The starting design is a 121-residue nanobody modelled against bacterial acyl carrier protein.

Target sequence: MTKTEFLEELKEAMHRDEDLNEDMLLDDIDEWDSLAFVSVMVLYKNLFTLKITAEDLKNCQKVSDLINLAKLD

Starting nanobody: EVQLVESGGGVVQPGGSLRLSCAASGFEHRRYIMYWYRQAAGIERELIASIITPRLISYVDSVKGRFTISRDNSENTMYLQMNSLRAEDTGLYYCAALSSRRPSFELFWYWGQGTLVTVSS

Predicted structure:
């Protein structure tokens, strides 16, 4: 799965209409909240078989941090 | 105000099919995740399916391959297609939704009143 494909899946999981890019701060993204945490944890499990915790997500500051958690090929 | 209204329950023979619907209203611009739960007599309400997006769906093992959750393009109505029904699927089926609101990280659950499914010969 490419970086571009992952960002599209991430956008969809967050119920966000606008594109994401790796340089964006998560605090500037209105859809990045506790509901998104629920959705994104399921996304990582489904795409990568990864058990990401809410703590892991809280430690992320940029979209690039979410990319780095993923097992992209 | 938020309302979730289930429909489509009824009586069916084993091996039969039913399609449940859940109409959601009152969320306005708020985002939410939708779920199906069920409750048989004498046991706790159990999660059976969730839909975050049309491609991000989860099922409990006991219904995998028999039940299909879906949502229309408007995202106002969720469905549960139930095939190969068994007696143990009998119960009250609930639509549920989970939502939150910035800046609070508080999660809020909303529940329908349920629709009864009876599988009996």
């Amino acid at each position: 799965m490419t970086k571009t494909e992952f960002l599209e899946e991430l956008k969809e999981a967050m119920h966000r209409d606008e594109d994401l890019n790796e340089d964006m701060l998560l605090d500037d993204i209105d859809e990045w909240d506790s509901l998104a945490f629920v959705s994104v944890m399921v996304l990582y499990k489904n795409l990568f078989t990864l058990k990401i915790t809410a703590e892991d997500l809280k430690n992320c500051q940029k979209v690039s941090d979410l990319i780095n958690l993923a097992k992209l090929d | 105000e938020v309302q979730l209204v289930e429909s489509g329950g009824g009586v069916v023979q084993p091996g039969g099919s039913l399609r449940l619907s859940c109409a959601a209203s009152g969320f306005e611009h708020r985002r939410y995740i939708m779920y199906w739960y069920r409750q048989a007599a004498g046991i706790e309400r159990e999660l059976i399916a969730s839909i975050i997006t049309p491609r991000l769906i989860s099922y409990v093992d006991s219904v995998k391959g028999r039940f299909t959750i879906s949502r229309d393009n408007s995202e106002n109505t969720m469905y549960l297609q139930m095939n190969s029904l068994r007696a143990e699927d009998t119960g009250l089926y609930y639509c549920a939704a989970l939502s939150s609101r910035r800046p609070s990280f508080e999660l809020f659950w909303y529940w329908g009143q349920g629709t009864l499914v009876t599988v009996s010969s």

Numbering runs sequentially along each chain, without an antibody scheme. The nanobody's Ile33 (CDR1), Leu98 and Leu107 (CDR3) cover the target's helical patch around Leu35 and Val38, while Ile52 and Leu56 (CDR2) lie farther along, by target Val42. Around this hydrophobic core, binder Arg31, Arg55 and Arg102 form salt bridges with target Asp33, Glu9 and Asp30, respectively.

All structures and binding effects here are computed, not measured in a lab. Each mutant is made from and compared with the parent sequence, the best design so far.

## Mutant 1: R55Y/F105L

Q: In which direction, if any, does R55Y/F105L move binding?

A: Downward: predicted binding deteriorates. In CDR2, neutral Tyr55 loses the salt bridge to target Glu9 and only brushes Glu12. In CDR3, Leu105 keeps its backbone hydrogen bond to target Ser34 but no longer rests on Asp33. Either loss could matter.

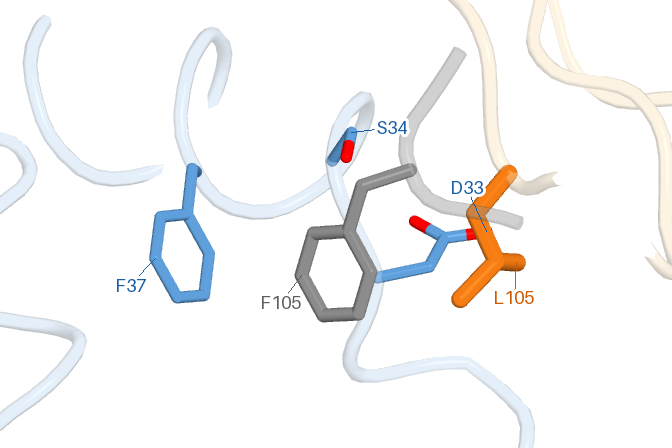
F105L, with the old side chain gray, the new one orange, and target Asp33, Ser34 and Phe37 blue. Only one of the repeated predictions is pictured each time, with dashes for its possible hydrogen bonds; the text follows the consensus of the predictions, so the two can differ.

## Mutant 2: T53Y/F105Y

Q: Does T53Y/F105Y reduce the binder's hold on the target?

A: Yes, the modelled hold is reduced. Thr53 in CDR2 only grazes target Glu12 and Ala13, whereas the larger tyrosine reaches His15. Tyr105, however, comes away from target Asp33, which may outweigh the new contact.

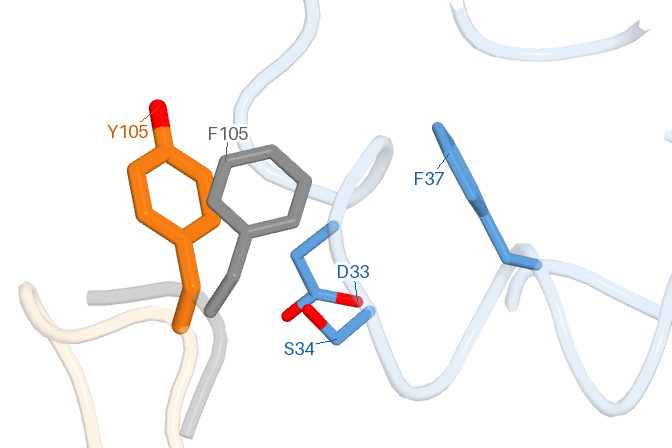
F105Y beside target Asp33, Ser34 and Phe37.

## Mutant 3: T53K/L56F

Q: What does T53K/L56F do to binding?

A: It greatly weakens predicted binding. No reliable bound arrangement emerges, so there are no new contacts to inspect. Leu56 normally fits against target Val42, Leu43 and Asn46, and a rigid ring there, or a long lysine at 53, may crowd CDR2.

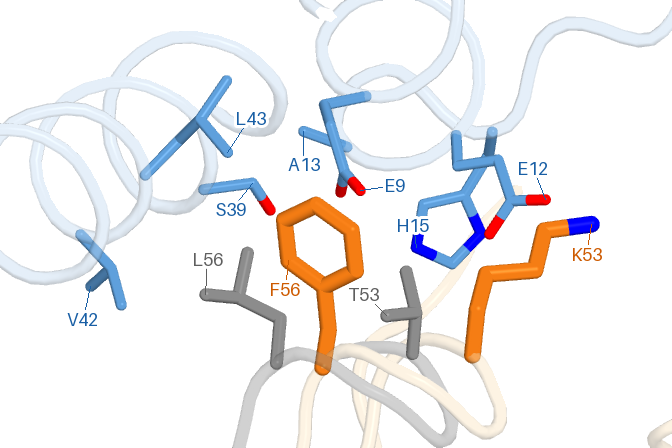
T53K/L56F near target Glu12, His15, Val42 and Leu43.

## Mutant 4: I52Y/S100W

Q: How does I52Y/S100W affect the interaction?

A: It loosens the computed interaction severely, leaving the binder's placement uncertain. In the parent sequence, Ile52 lies against target Ser39 and Val42, and CDR3's Ser100 hydrogen-bonds to target Asp33. One or both sites may lack room for an aromatic ring.

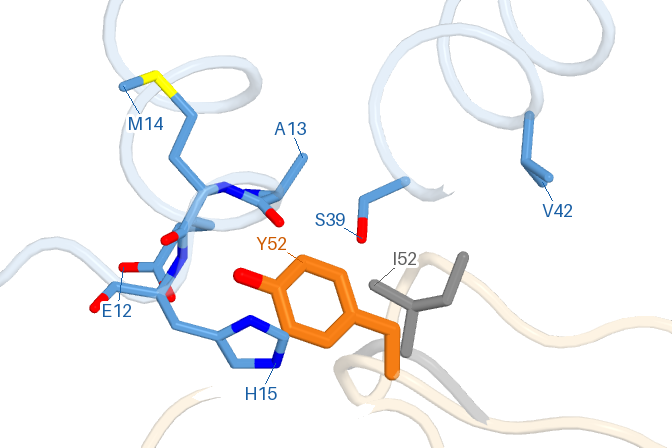
I52Y overlaid on the parent's pose, with target His15, Ser39 and Val42.

## Mutant 5: R31T/S100K

Q: Would R31T/S100K bind more weakly than the parent sequence, or more strongly?

A: More weakly, the prediction suggests. Short Thr31 still meets target His15 but gives up arginine's salt bridge to Asp33 and hydrogen bonds to the Met14 and Glu31 backbones. Lys100 forms its own bridge to target Asp33, apparently too little compensation, and binder Leu98, Arg102 and Phe105 all lose packing.

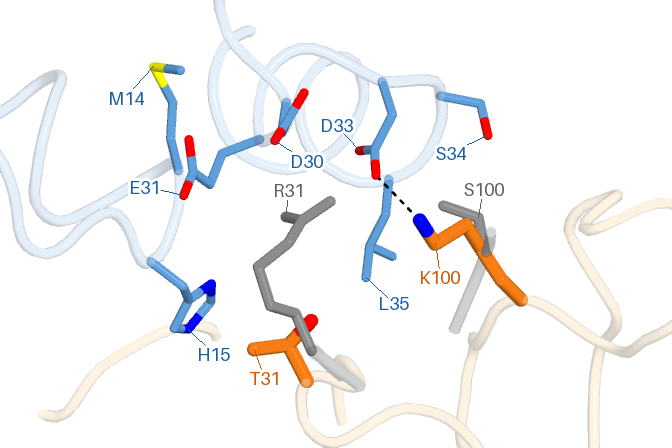
R31T/S100K with target Met14, His15, Glu31 and Asp33.

## Mutant 6: T53S/F105W

Q: Which way does binding go with T53S/F105W?

A: Upward: predicted binding improves. Trp105 keeps the backbone hydrogen bond and spreads its broader ring beyond target Asp33 onto Ser34 and Phe37. Ser53 hardly meets target Glu12, so tryptophan looks the likelier contributor, though the mutations are not separated. Both enter the parent sequence.

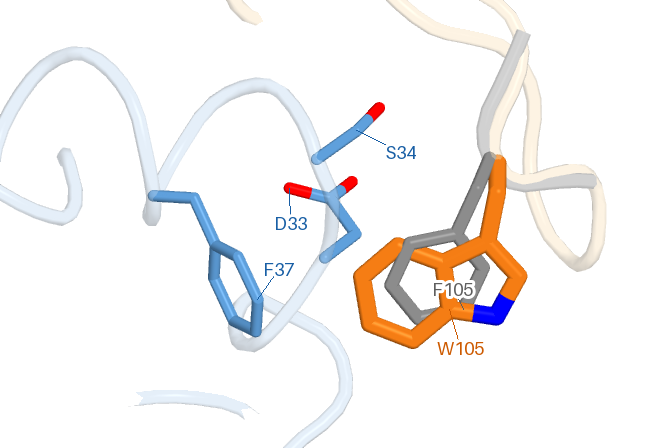
F105W beside target Asp33, Ser34 and Phe37.

## Mutant 7: I33L/S99F

Q: Does I33L/S99F lessen the binder's grip?

A: Yes, the predicted grip is reduced. Leu33 covers target Leu35 and Val38 as isoleucine does, and Phe99 in CDR3, like serine, merely skims Leu35. These local contacts explain little, although binder Ile52 parts from target Val42, hinting at altered seating.

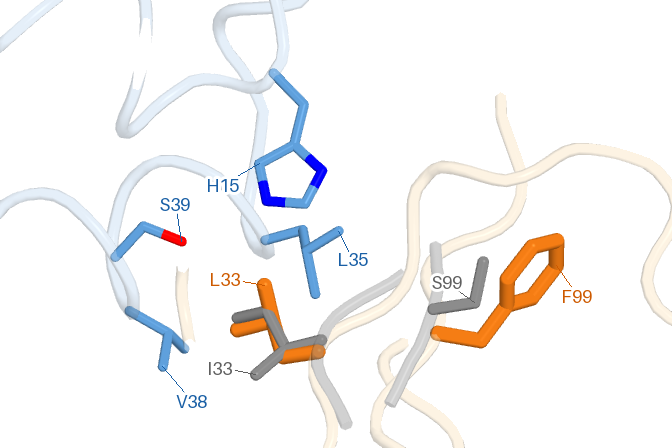
I33L/S99F with target His15, Leu35, Val38 and Ser39.

## Mutant 8: R31M/W105K

Q: What happens to binding with R31M/W105K?

A: It is predicted to weaken sharply. Methionine lacks arginine's charge and hydrogen-bond donors, so the network with target Met14, Glu31 and Asp33 disappears. Lys105 still touches target Asp33 but loses Ser34 and Phe37, so CDR1 and CDR3 give up contacts together.

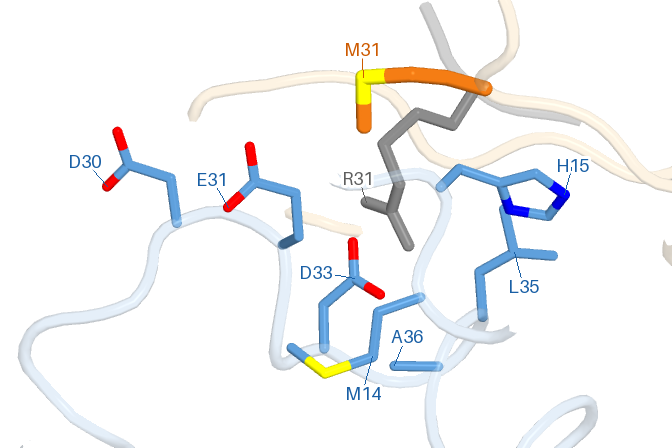
R31M with target Met14, His15, Glu31 and Asp33.

## Mutant 9: E28P/S53T

Q: What does E28P/S53T do to the interaction?

A: It loosens the modelled interaction, and the contacts do not say why. CDR1 position 28 has no lasting target contact either way, Thr53 only grazes target Glu12 and Ala13, and binder Ile57 even gains a backbone hydrogen bond to target Asn46. Proline might restrict the loop's shape.

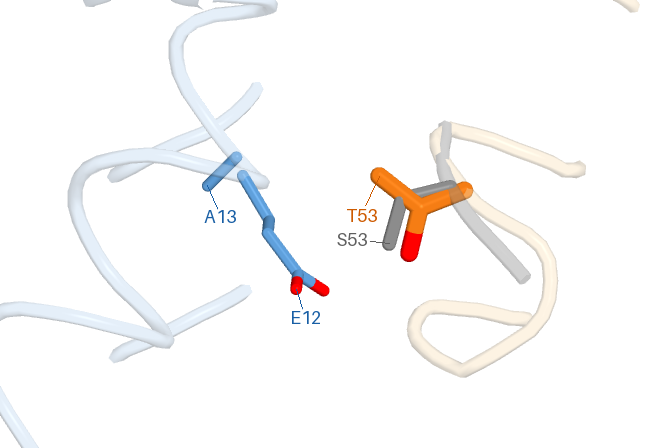
S53T beside target Glu12 and Ala13.

## Mutant 10: L98D/S100G

Q: In which direction does L98D/S100G shift binding?

A: Steeply downward in the prediction, with no dependable complex. Leu98 normally covers target Leu35 and Val38, and burying a charged aspartate against those hydrophobic side chains is probably costly. Gly100 also removes the hydroxyl that bonds to target Asp33.

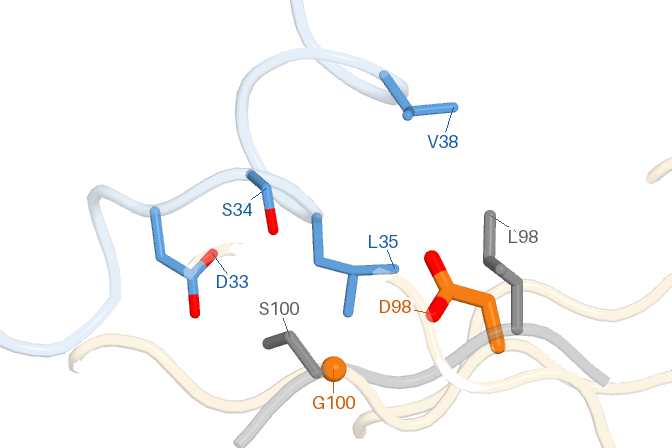
L98D/S100G overlaid on the parent's pose, with target Asp33, Leu35 and Val38.

## Mutant 11: S100G/R101N

Q: Is the hold on the target reduced by S100G/R101N?

A: No, the predicted hold becomes firmer. Gly100 gives up the bond to target Asp33, but Asn101, replacing an unengaged arginine, hydrogen-bonds through its backbone to target Ser34. Glycine's flexibility may let CDR3 settle closer. Binder Ser53 and Arg55 also engage target Glu12, although some packing on Leu35 and Trp105's bond to Ser34 are lost. Both mutations are carried forward.

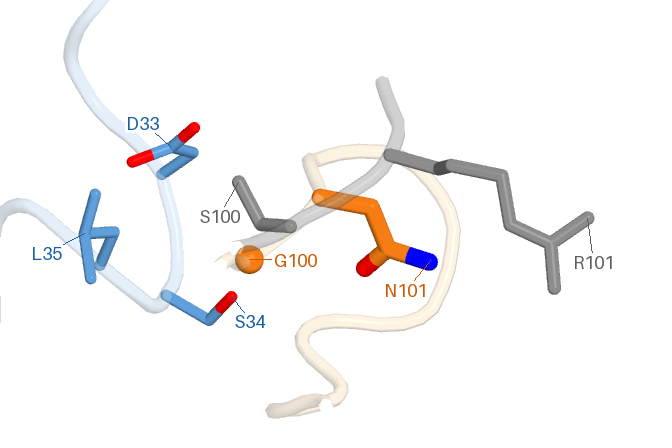
S100G/R101N with target Asp33, Ser34 and Leu35.

## Mutant 12: S53T/W105F

Q: Would S53T/W105F be a weaker or stronger binder than the parent sequence?

A: Probably neither; the predictions are roughly equal. Thr53 loses the hydrogen bond to target Glu12, while Phe105 loses target Trp32 but keeps Asp33, Ser34 and Phe37. This reverses mutant 6 at no evident cost, perhaps because phenylalanine now covers much of the same surface as tryptophan.

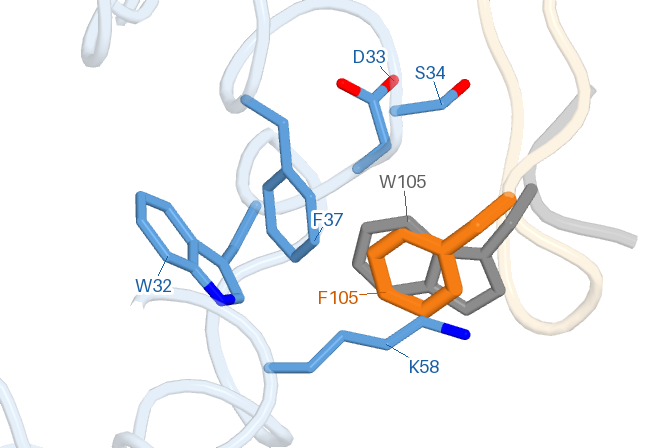
W105F with target Trp32, Asp33, Ser34 and Phe37.

## Mutant 13: G100L/R102I

Q: Which way does G100L/R102I take binding?

A: Downward: computed binding deteriorates greatly. Ile102 cannot reproduce arginine's salt bridge, now with target Asp27, or its hydrogen bonds to the Asp27 and Ile29 backbones. The binder shifts, placing Leu100 against target Phe37 and Ala54, and Arg31 loses its bonds to the target backbone.

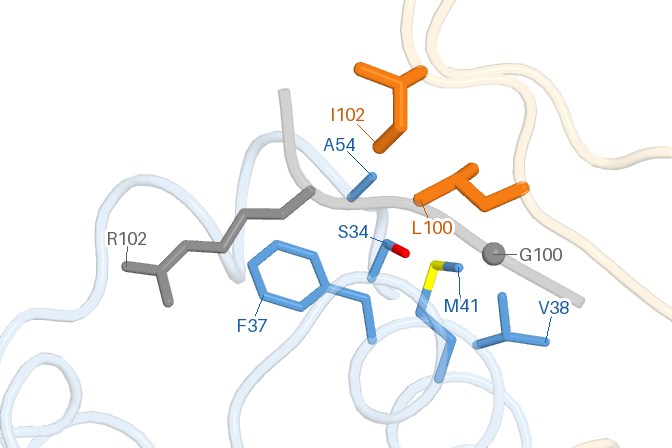
G100L/R102I with the parent overlaid on the new pose, near target Ser34, Phe37 and Ala54.

## Mutant 14: I52D/W105H

Q: Does I52D/W105H weaken the binder's hold?

A: Yes, the expected hold is reduced. Asp52 hydrogen-bonds to target His15 and Ser39 but abandons Val42. The smaller His105 regains a backbone bond to target Ser34 yet rests only on Asp33, and binder Arg31's network is disturbed. The polar gains seem not to repay the lost packing.

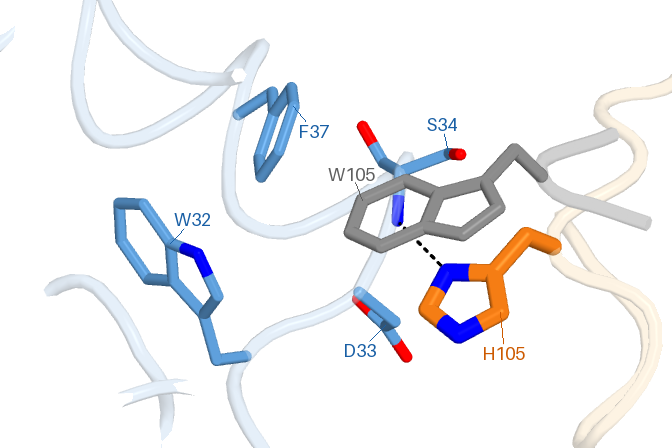
W105H with target Trp32, Asp33, Ser34 and Phe37.

## Mutant 15: S53T/R102K

Q: What does S53T/R102K do to binding?

A: Nothing notable; predicted binding holds steady. Lys102 loses the salt bridge but donates hydrogen bonds to the target backbone at Leu26, Asp27, Ile29 and Trp32, suggesting that either positive side chain suits this loop. Thr53 again drops the bond to target Glu12. The parent sequence stays.

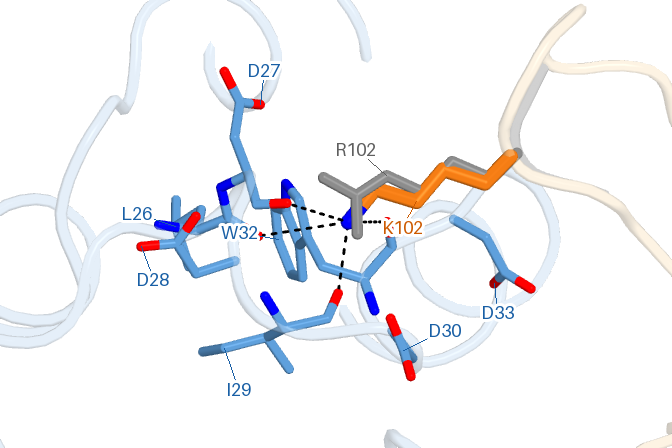
R102K with target Leu26, Asp27, Ile29 and Trp32.

## Mutant 16: I52T/S58N

Q: How does the interaction respond to I52T/S58N?

A: It is predicted to tighten. Thr52, branched like isoleucine, keeps the backbone bond to target His15 and the fit against Ser39 and Val42. Asn58, also in CDR2, turns serine's faint touch on target Asn46 into a hydrogen bond. That plausibly helps, even as binder Ser53 loses its bond to target Glu12. Both mutations join the parent sequence.

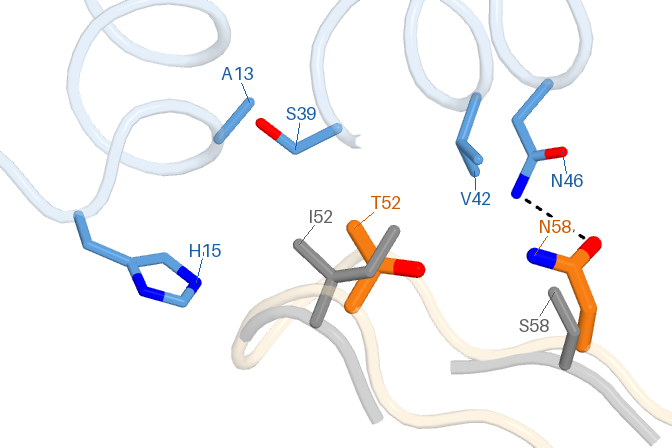
I52T/S58N with target His15, Ser39, Val42 and Asn46.

## Mutant 17: T52V/N101R

Q: Would T52V/N101R bind less tightly than the parent sequence, or more?

A: Less tightly, by prediction. Val52 preserves threonine's contacts, whereas Arg101 loses the backbone bonding to target Ser34. Binder Trp105 and Leu107 also leave target Trp32 and Val38, respectively, so CDR3 seems the likelier source.

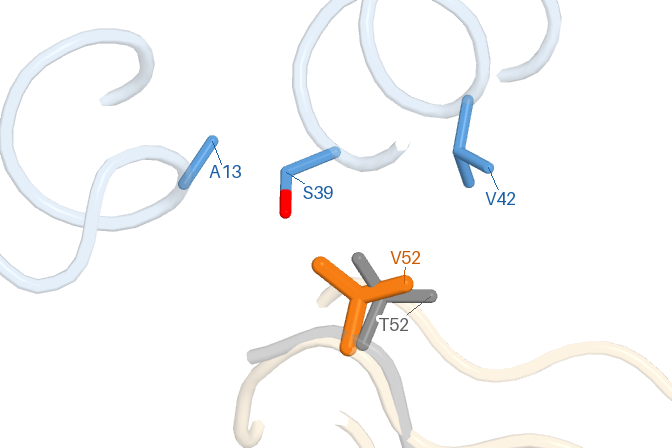
T52V beside target Ala13, Ser39 and Val42.

## Mutant 18: I33L/G100F

Q: In which direction does binding change with I33L/G100F?

A: Downward, by a large predicted margin. Leu33 retains target Leu35 and Val38, and Phe100 adds packing on Asp33 and Leu35. However, the main-chain bond from Asn101 to target Ser34 breaks, and Thr52 leaves target Val42. The added bulk may prop CDR3 out of position.

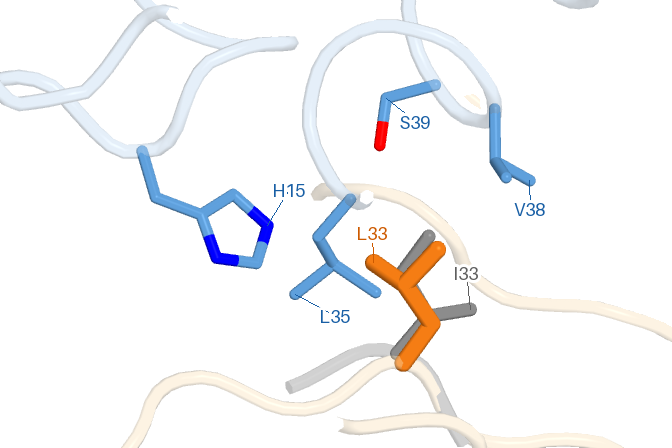
I33L with target His15, Leu35, Val38 and Ser39.

## Mutant 19: S99R/G100D

Q: Does S99R/G100D reduce how well the binder holds on?

A: Yes, the modelled hold is much reduced. Arg99 only skims target Leu35. Asp100 hydrogen-bonds to target Ser34 but brings its negative charge close to Asp33, a likely repulsion. Binder Asn101 again loses its main-chain bond to target Ser34.

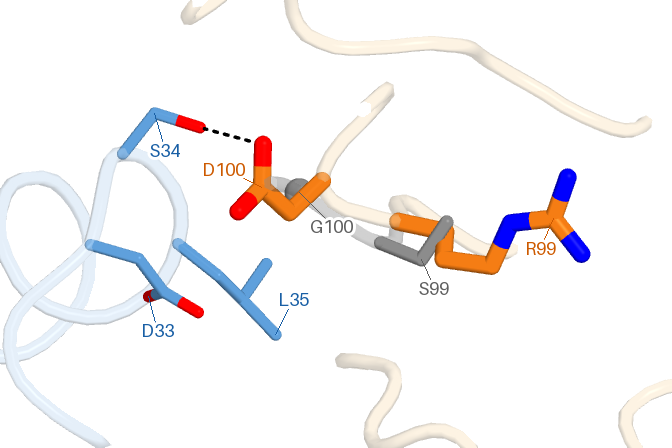
S99R/G100D with target Asp33, Ser34 and Leu35.

## What this target wants

The best design is mutant 16, which carries I52T/T53S/S58N/S100G/R101N/F105W and is predicted to bind far better than the start.

Final sequence: EVQLVESGGGVVQPGGSLRLSCAASGFEHRRYIMYWYRQAAGIERELIASITSPRLINYVDSVKGRFTISRDNSENTMYLQMNSLRAEDTGLYYCAALSGNRPSWELFWYWGQGTLVTVSS

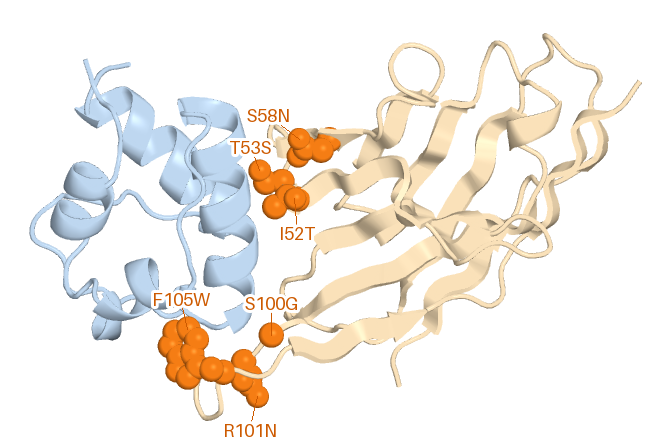
The final complex, with the target pale blue, the binder pale orange and side chains that differ from the start as orange spheres.

Because mutations come in pairs, preferences at single positions are inferences. The predictions favor hydrophobic cover for the target's Leu35, Val38, Val42 and Leu43, supplied by binder Ile33, Leu56, Leu98 and Leu107, with a compact branched residue such as threonine at 52. They favor positive charge toward the acidic surroundings: Arg31 for target Asp33 and the nearby backbone, Arg55 for target Glu9 and Glu12, and arginine or lysine at 102 for the loop around target Asp27.

In CDR3, the favored pairing is Gly100 with Asn101, whose backbone meets target Ser34, plus tryptophan or, alongside that pair, phenylalanine at 105 against target Phe37. In CDR2, Asn58 offers a hydrogen bond to target Asn46.

The predictions disfavor replacing Arg31, putting bulk or negative charge at 100, placing aspartate at 52 or 98, and adding aromatic rings at 52 or 56. Above all, they favor new contacts that leave the hydrophobic core and Arg31's polar network in place.